User: A tyrosine on a helix, with a lysine one turn away, marks the site on this target, a helix-turn-helix domain-containing protein from Sphingobium. How does my nanobody meet it?

Target sequence: MASNYPNSPGAYPVDTSIAAADAVAPSVSYLQKLILAVLRSVGAYGATGDEIAERLGWERFRVRPRTSELRVLRKIVDSGARRKSQSGIASIVWVLAEHAPKGGDA

Starting nanobody: QVQLVESGGGLVQPGGRLRLSCAASGFTLPIEFTQWYRQSPGTERELVAAIFSADGDTDYGDSVKGRFTISRDNAKTTVYLEMNSLKPEDTATYYCSAYDGRRLYWGRGTQVTVSS

Predicted structure:
Amino acid sequence: MASNYPNSPGAYPVDTSIAAADAVAPSVSYLQKLILAVLRSVGAYGATGDEIAERLGWERFRVRPRTSELRVLRKIVDSGARRKSQSGIASIVWVLAEHAPKGGDA
Amino acid sequence: QVQLVESGGGLVQPGGRLRLSCAASGFTLPIEFTQWYRQSPGTERELVAAIFSADGDTDYGDSVKGRFTISRDNAKTTVYLEMNSLKPEDTATYYCSAYDGRRLYWGRGTQVTVSS
């Protein structure tokens, strides 16, 4: 688990100093590949940013830069579906581009 | 019960080599990726290597590139870390981790000590 050893969920995987360093793994690399693996595993059902973070044991805020990058690269898409977090905020349900909504035809 | 068991750690002199193994058992879903992390006392844990099942792709931490190699057997039940040209800075507890499509699992770790 990235948050602490051996990681438990819920704990943000790295402290603020790591996140503040914004030492983002360069390019389409390890961190993006982890998100792609999660989205592959959930198929067309997809995952919200919070669900991705939970599965990887990451802090919630680590996911958005990676999904933003992956969307620009056209490797993931907004499915059109929304799911709520515990806070009640509806979030984008991401899917791999191969699961793009056919009705949205895009 | 899902289990990841690391083995192969030990005491080795600088310049030496070790091979770590991560044996997976009890998984009922395909493992999507397996990774090695390490942690020394007083430090944050760091990625050592990862291998992805979909395409066999790998990633390495910068401090180990060219010296360590991650691989897996054809049955995908054991993942290896070949560690060459070991340095005192490689001294750490090495943890195996695997994602099975539902969650990330961690092993208990194996100690590697590089010391003269």

Expert: All structures and binding outcomes here are computed, not measured. Numbering runs sequentially along each chain, without an antibody scheme.

That tyrosine, target Tyr30, hydrogen-bonds to binder Gln35 and Tyr37 and lies against binder Leu47, Ala50, Phe52 and Asp59. The lysine, target Lys33, forms salt bridges with Asp57 and Asp59 in the binder's CDR2 loop. In CDR1, binder Phe33 covers a hydrophobic patch, while CDR3 reaches target Val38, Ser41 and Arg55. Each design is built on the best so far, the reference, and compared with it.

User: Does the E32L variant retain less affinity than the starting reference?

Expert: Yes, it is predicted to retain far less. Leucine touches target Ser41 just as the CDR1 glutamate does, but the pose shifts, and packing is lost between binder Phe33 and target Leu56, binder Ala54 and target Arg40, and binder Asp59 and target Lys33. The cost may lie in those indirect losses.

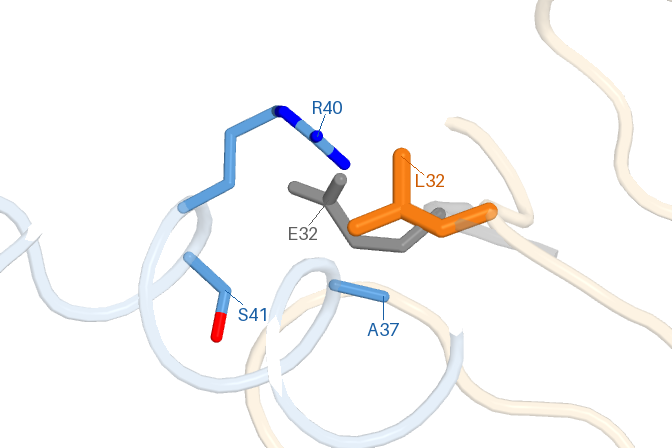
E32L is shown near target Ala37, Arg40 and Ser41, with the old side chain gray, the new one orange and target residues blue. Here and below, any dashes link polar atoms that lie close in one sampled model; a bond that most other predictions lack is treated as absent in the text.

User: Is F52D+Y99F worth synthesizing if my goal is tighter binding?

Expert: No, it is predicted to bind much worse, and it cannot be placed reliably on the target. In the reference, binder Phe52 rests against target Tyr30, Lys33 and Leu34, while binder Tyr99 hydrogen-bonds to target Ser41 and Arg55. One replacement puts a charge on a largely nonpolar surface and the other removes a hydroxyl. Either could be responsible.

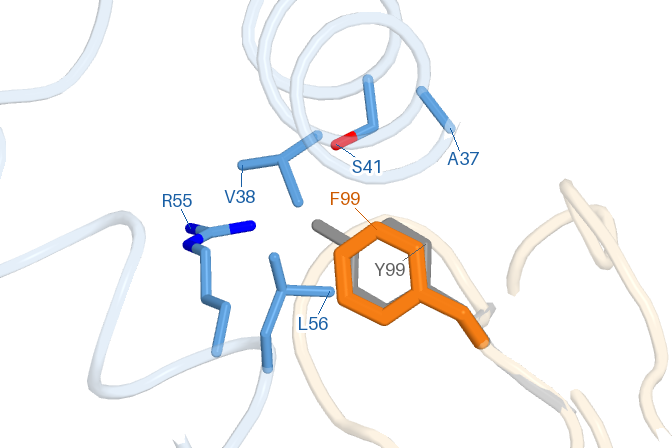
Y99F is laid onto the earlier pose beside target Val38, Ser41 and Arg55.

User: Can I order D57S+L104E without worrying about losing binding?

Expert: No, predicted binding drops sharply, leaving no dependable pose. Serine gives up the charge that pairs binder Asp57 with target Lys33. Binder Leu104, in CDR3, only grazes target Arg55 and Leu56, though a glutamate might sit poorly by that leucine. The effects cannot be separated.

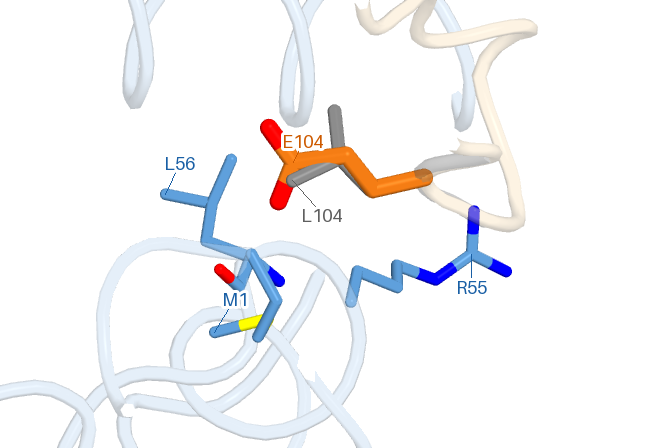
L104E is overlaid on the earlier pose near target Arg55 and Leu56.

User: If the binder carried D59I, would its binding get stronger?

Expert: No, it is expected to weaken instead. Isoleucine still lies against target Tyr30 and Lys33 but cannot form the aspartate's salt bridge. As the pose shifts, binder Asp55 pairs with that lysine and binder Asp57 presses against it, apparently without making up the loss.

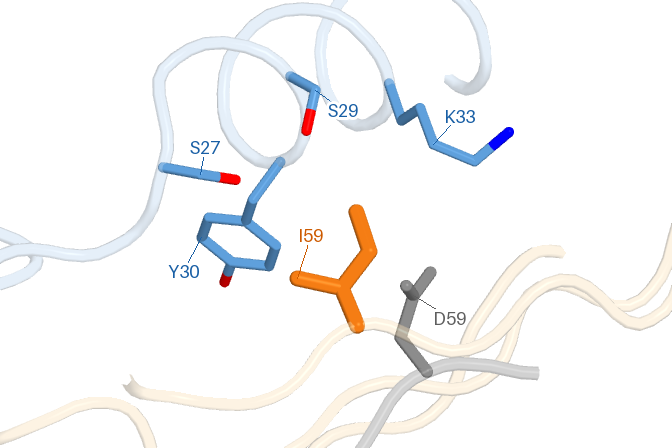
D59I is shown with target Ser29, Tyr30 and Lys33.

User: Predict the consequence of A54E for target engagement.

Expert: Essentially no change is predicted, so the reference stays. The CDR2 glutamate keeps alanine's contact with target Arg40 and adds a salt bridge to it, and binder Arg45 now touches target Pro6. An ion pair may gain little here because both charges must give up some contact with water.

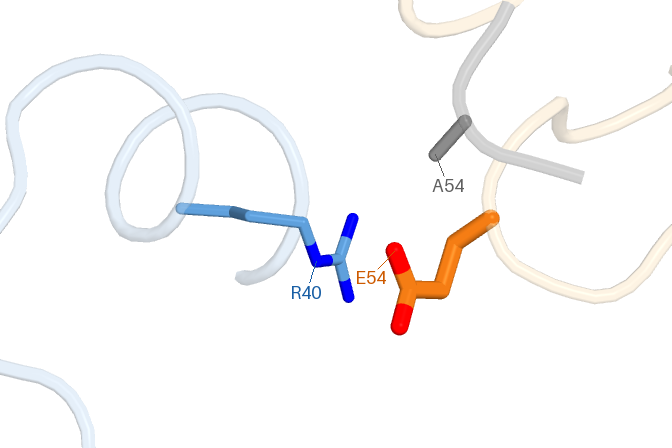
A54E is shown beside target Arg40.

User: Is A54Q+Y99D a neutral change as far as binding goes?

Expert: No, it is predicted to be very detrimental, with no trustworthy placement. Binder Tyr99 normally leans on target Val38 and Ser41, and a short, charged aspartate would struggle to cover that surface. This seems the likelier cause, but glutamine beside target Arg40 is not tested alone.

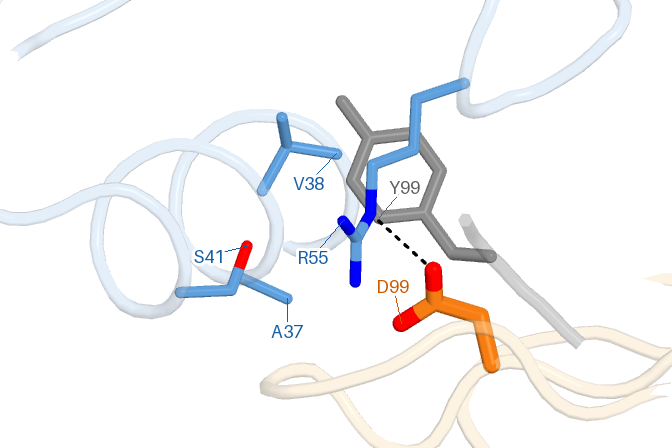
Y99D is shown with target Val38, Ser41 and Arg55.

User: Does A50L+Y99L retain less affinity than the reference?

Expert: Yes, far less by prediction, and its pose is uncertain. Binder Ala50 sits against target Tyr30, where leucine may be too bulky. At binder position 99, leucine stays hydrophobic but lacks the ring and hydroxyl that tyrosine offers to target Val38, Ser41 and Arg55.

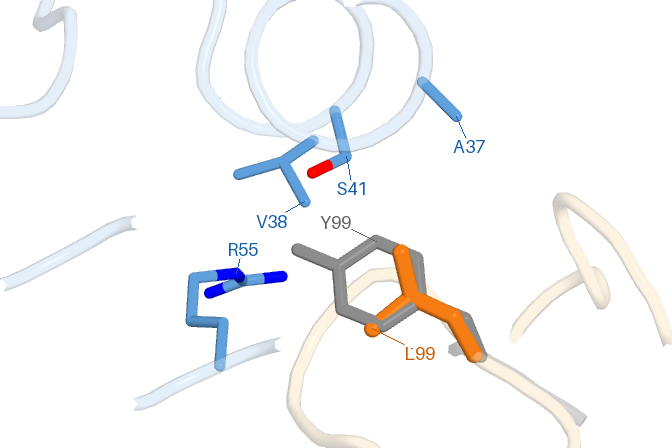
Y99L is shown near target Val38, Ser41 and Arg55.

User: Is A50L+F52A worth making for tighter binding?

Expert: No, computed binding is far worse, and no convincing complex emerges. Both binder positions touch target Tyr30 in the reference. Adding bulk at one apparently cannot replace the ring removed from the other, which also covers target Lys33 and Leu34, and the leucine may do harm itself.

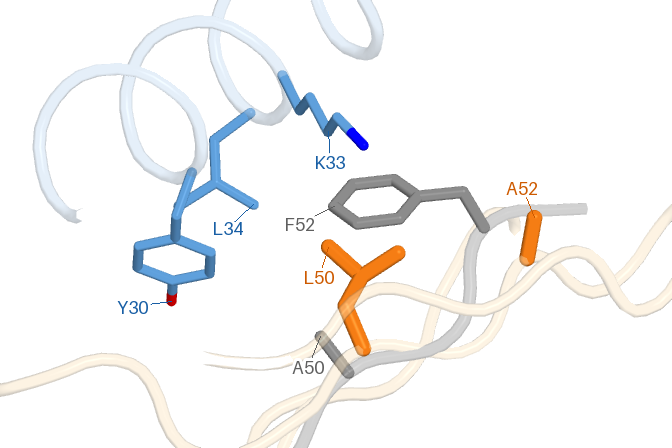
F52A and A50L are shown with target Tyr30, Lys33 and Leu34.

User: Can I order F33Y without risking binding?

Expert: No, binding is predicted to fall steeply, with no settled pose. Binder Phe33 nestles among target Leu34, Ala37 and Leu56. Tyrosine adds only a hydroxyl, which suggests that this nonpolar patch lacks either the room or a hydrogen-bond partner for it.

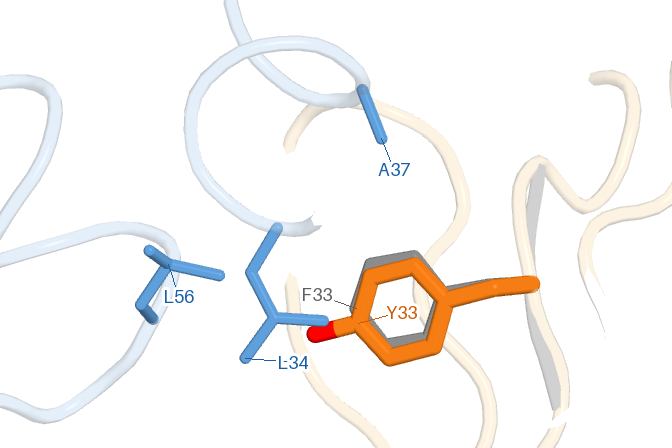
F33Y is laid onto the earlier pose among target Leu34, Ala37 and Leu56.

User: With D59G+G101K, would binding get stronger?

Expert: No, it is expected to weaken greatly, and the placement is unreliable. Glycine at binder position 59 removes the side chain that meets target Tyr30 and Lys33. Binder Gly101 hydrogen-bonds through its backbone to target Ser41 and Arg55, a close approach that lysine could disturb through bulk or charge repulsion.

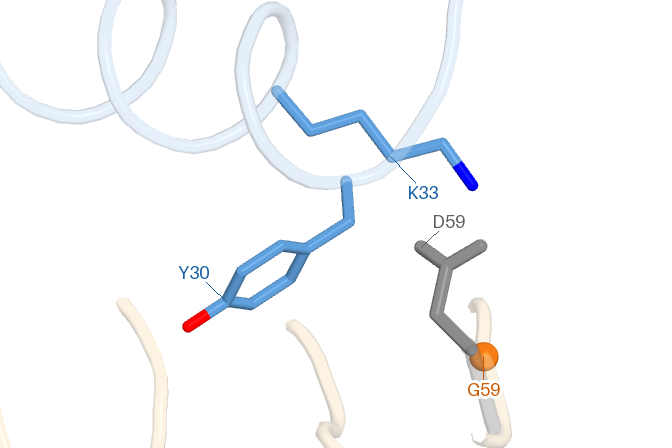
D59G is overlaid on the earlier pose beside target Tyr30 and Lys33.

User: Predict what A54E+D59F does to target engagement.

Expert: Stronger engagement is predicted, and this design becomes the reference. Binder Phe59 gives up the aspartate's salt bridge but spreads across target Ser29, Tyr30 and Lys33. In the shifted pose, binder Asp55 pairs with that lysine, binder Asp57 presses against it, and binder Phe52 reaches target Ala37. Binder Glu54 touches target Arg40 without a salt bridge. Since A54E alone looks neutral, the broad ring probably drives the gain, though the replacements may cooperate.

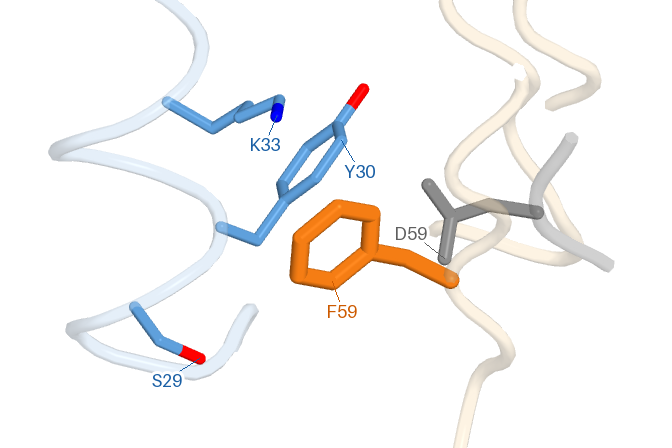
D59F is shown with target Ser29, Tyr30 and Lys33.

User: Is F52Q+L104I neutral for binding?

Expert: No, it is computed to be highly detrimental, with no reliable pose. Binder Phe52 now spans target Tyr30, Lys33, Leu34 and Ala37, a surface that flexible, polar glutamine probably covers poorly. The isoleucine near target Arg55 and Leu56 looks milder but could contribute.

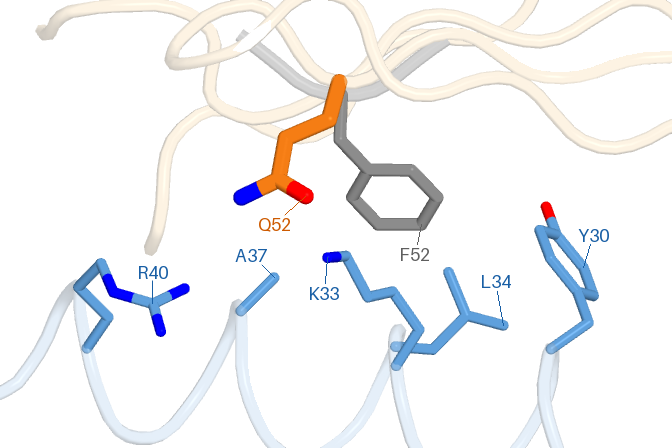
F52Q is laid onto the earlier pose by target Tyr30, Lys33, Leu34 and Ala37.

User: Does F52G+R103Y retain less affinity than the reference?

Expert: Yes, predicted affinity is much lower, and the binder's position is unresolved. Glycine strips the same ring from the target helix and may loosen CDR2. Binder Arg103 only brushes target Arg55, so its replacement is the less obvious suspect.

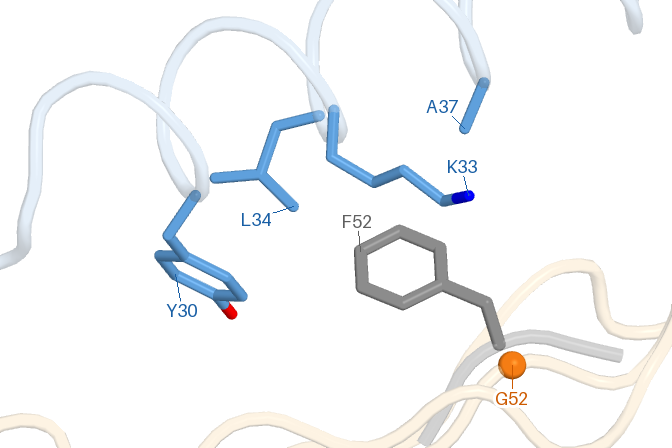
F52G is overlaid on the earlier pose near target Tyr30, Lys33, Leu34 and Ala37.

User: Is Y99I+L104I worth synthesizing for a tighter binder?

Expert: No, it is predicted to bind far worse, without a credible pose. Isoleucine probably cannot reproduce the way binder Tyr99 covers target Val38 while hydrogen-bonding to target Ser41 and Arg55. The second CDR3 replacement, near target Leu56, again prevents a clean attribution.

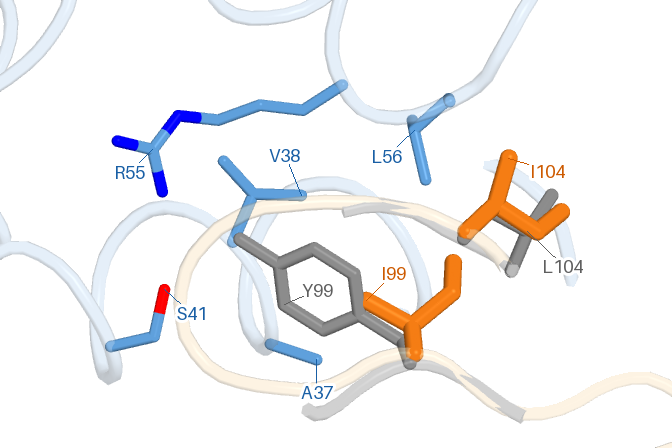
Y99I and L104I are laid onto the earlier pose by target Val38, Ser41, Arg55 and Leu56.

User: Can I order E32L on the current reference without losing binding?

Expert: Yes, binding is predicted to improve, and this becomes the reference, keeping A54E+D59F. Binder position 32 still touches target Ser41. The pose shifts, binder Phe52 leaves target Tyr30, and binder Glu54 trades its packing against target Arg40 for a salt bridge. These contacts do not clearly explain the gain. The same replacement is strongly disfavored in the starting design, so its value depends on the rest of the binder.

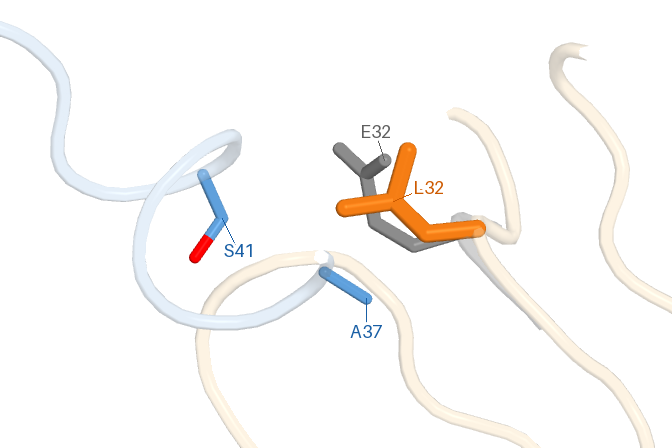
E32L is shown beside target Ala37 and Ser41.

User: If the binder carried Q35F, would it bind more strongly?

Expert: No, modelled binding weakens severely, and no pose is well supported. Binder Gln35 hydrogen-bonds to target Tyr30. Phenylalanine cannot supply that bond and may also crowd the tyrosine.

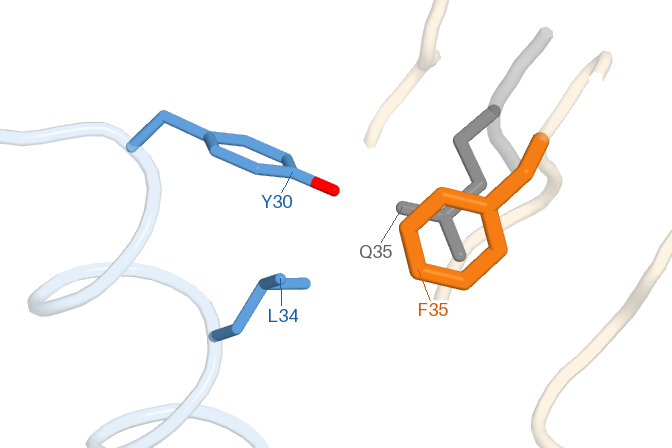
Q35F is shown with target Tyr30 and Leu34.

User: Predict the consequence of F59D for engagement.

Expert: Much weaker engagement is predicted. Restoring aspartate recovers its salt bridge with target Lys33 but loses contact with target Ser29. The pose shifts: binder Phe52 returns to target Tyr30 and leaves target Ala37, and binder Glu54 settles against target Arg40. Binder Tyr37 loses its hydrogen bond to target Tyr30, and binder Asp55 its pairing with the lysine. This isolates the value of binder Phe59, whose ring may help set the whole pose.

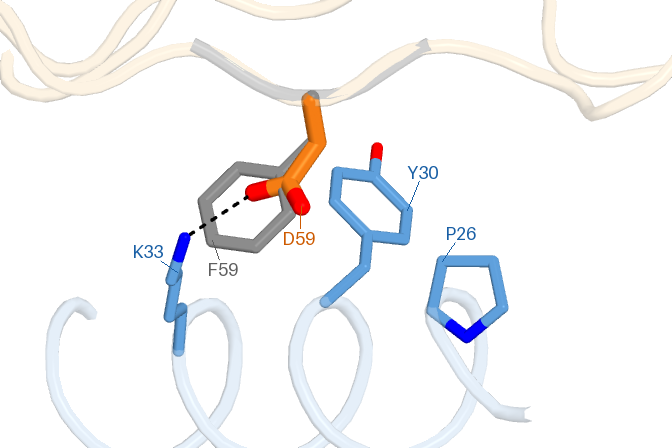
F59D is shown near target Pro26, Tyr30 and Lys33, with the old binder laid onto the new pose.

User: Is F52Y+E54G a neutral change?

Expert: No, it is predicted to be very harmful, leaving the pose in doubt. Tyrosine brings a hydroxyl to where binder Phe52 meets target Lys33, Leu34 and Ala37. Glycine removes the salt bridge to target Arg40 and may make CDR2 more flexible. Either or both could matter.

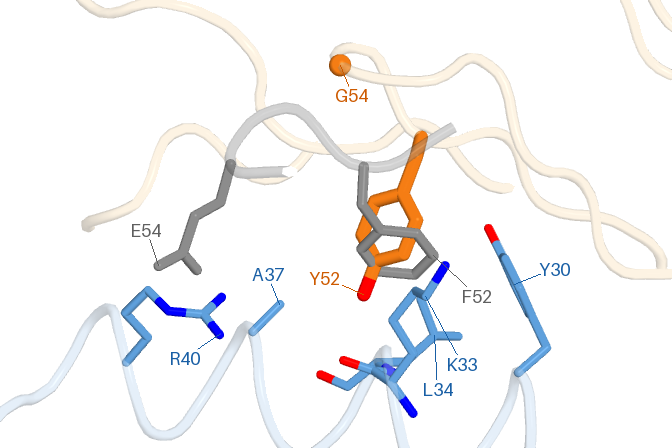
F52Y and E54G are shown with target Lys33, Leu34, Ala37 and Arg40.

User: Which design is best overall, and what does this target want?

Expert: The best carries E32L+A54E+D59F. It is predicted to bind far better than the start, with a confidently modelled interface.

Its sequence: QVQLVESGGGLVQPGGRLRLSCAASGFTLPILFTQWYRQSPGTERELVAAIFSEDGDTFYGDSVKGRFTISRDNAKTTVYLEMNSLKPEDTATYYCSAYDGRRLYWGRGTQVTVSS

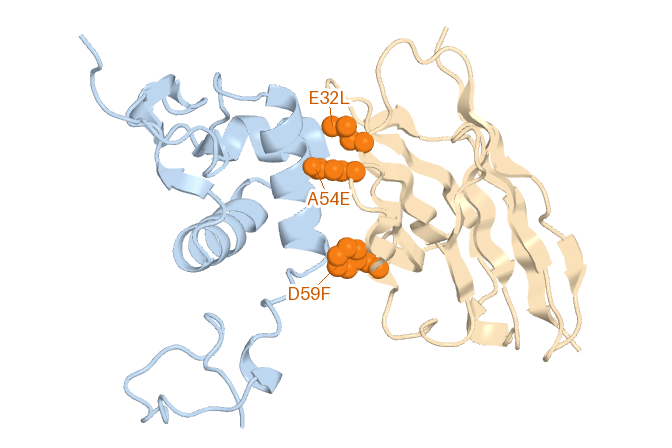
The whole final complex is shown with the target pale blue, the binder pale orange and the side chains that differ from the start as orange spheres.

The predictions favor enclosing target Tyr30 with hydrogen-bonding side chains at binder Gln35 and Tyr37 and nonpolar ones at binder Leu47, Ala50 and Phe59. At binder position 59, the ring does better than aspartate, while isoleucine alone does worse. Acidic binder residues Asp55 and Asp57 meet the charge of target Lys33. Binder Glu54 pairs with target Arg40, though it shows no benefit by itself, and binder Leu32 is favored only in the design that already has Glu54 and Phe59.

The hydrophobic surface around target Leu34 and Ala37 favors phenylalanine at binder positions 33 and 52. Target Ser41 and Arg55 are served by binder Tyr99 and the backbone of binder Gly101.

The predictions argue most directly against a hydroxyl on binder Phe33, phenylalanine in place of binder Gln35, and a return to aspartate at binder position 59. Every design replacing binder Ala50, Phe52, Asp57, Tyr99, Gly101, Arg103 or Leu104 also fares far worse, so keeping them is the cautious choice, although that evidence comes entirely from paired replacements.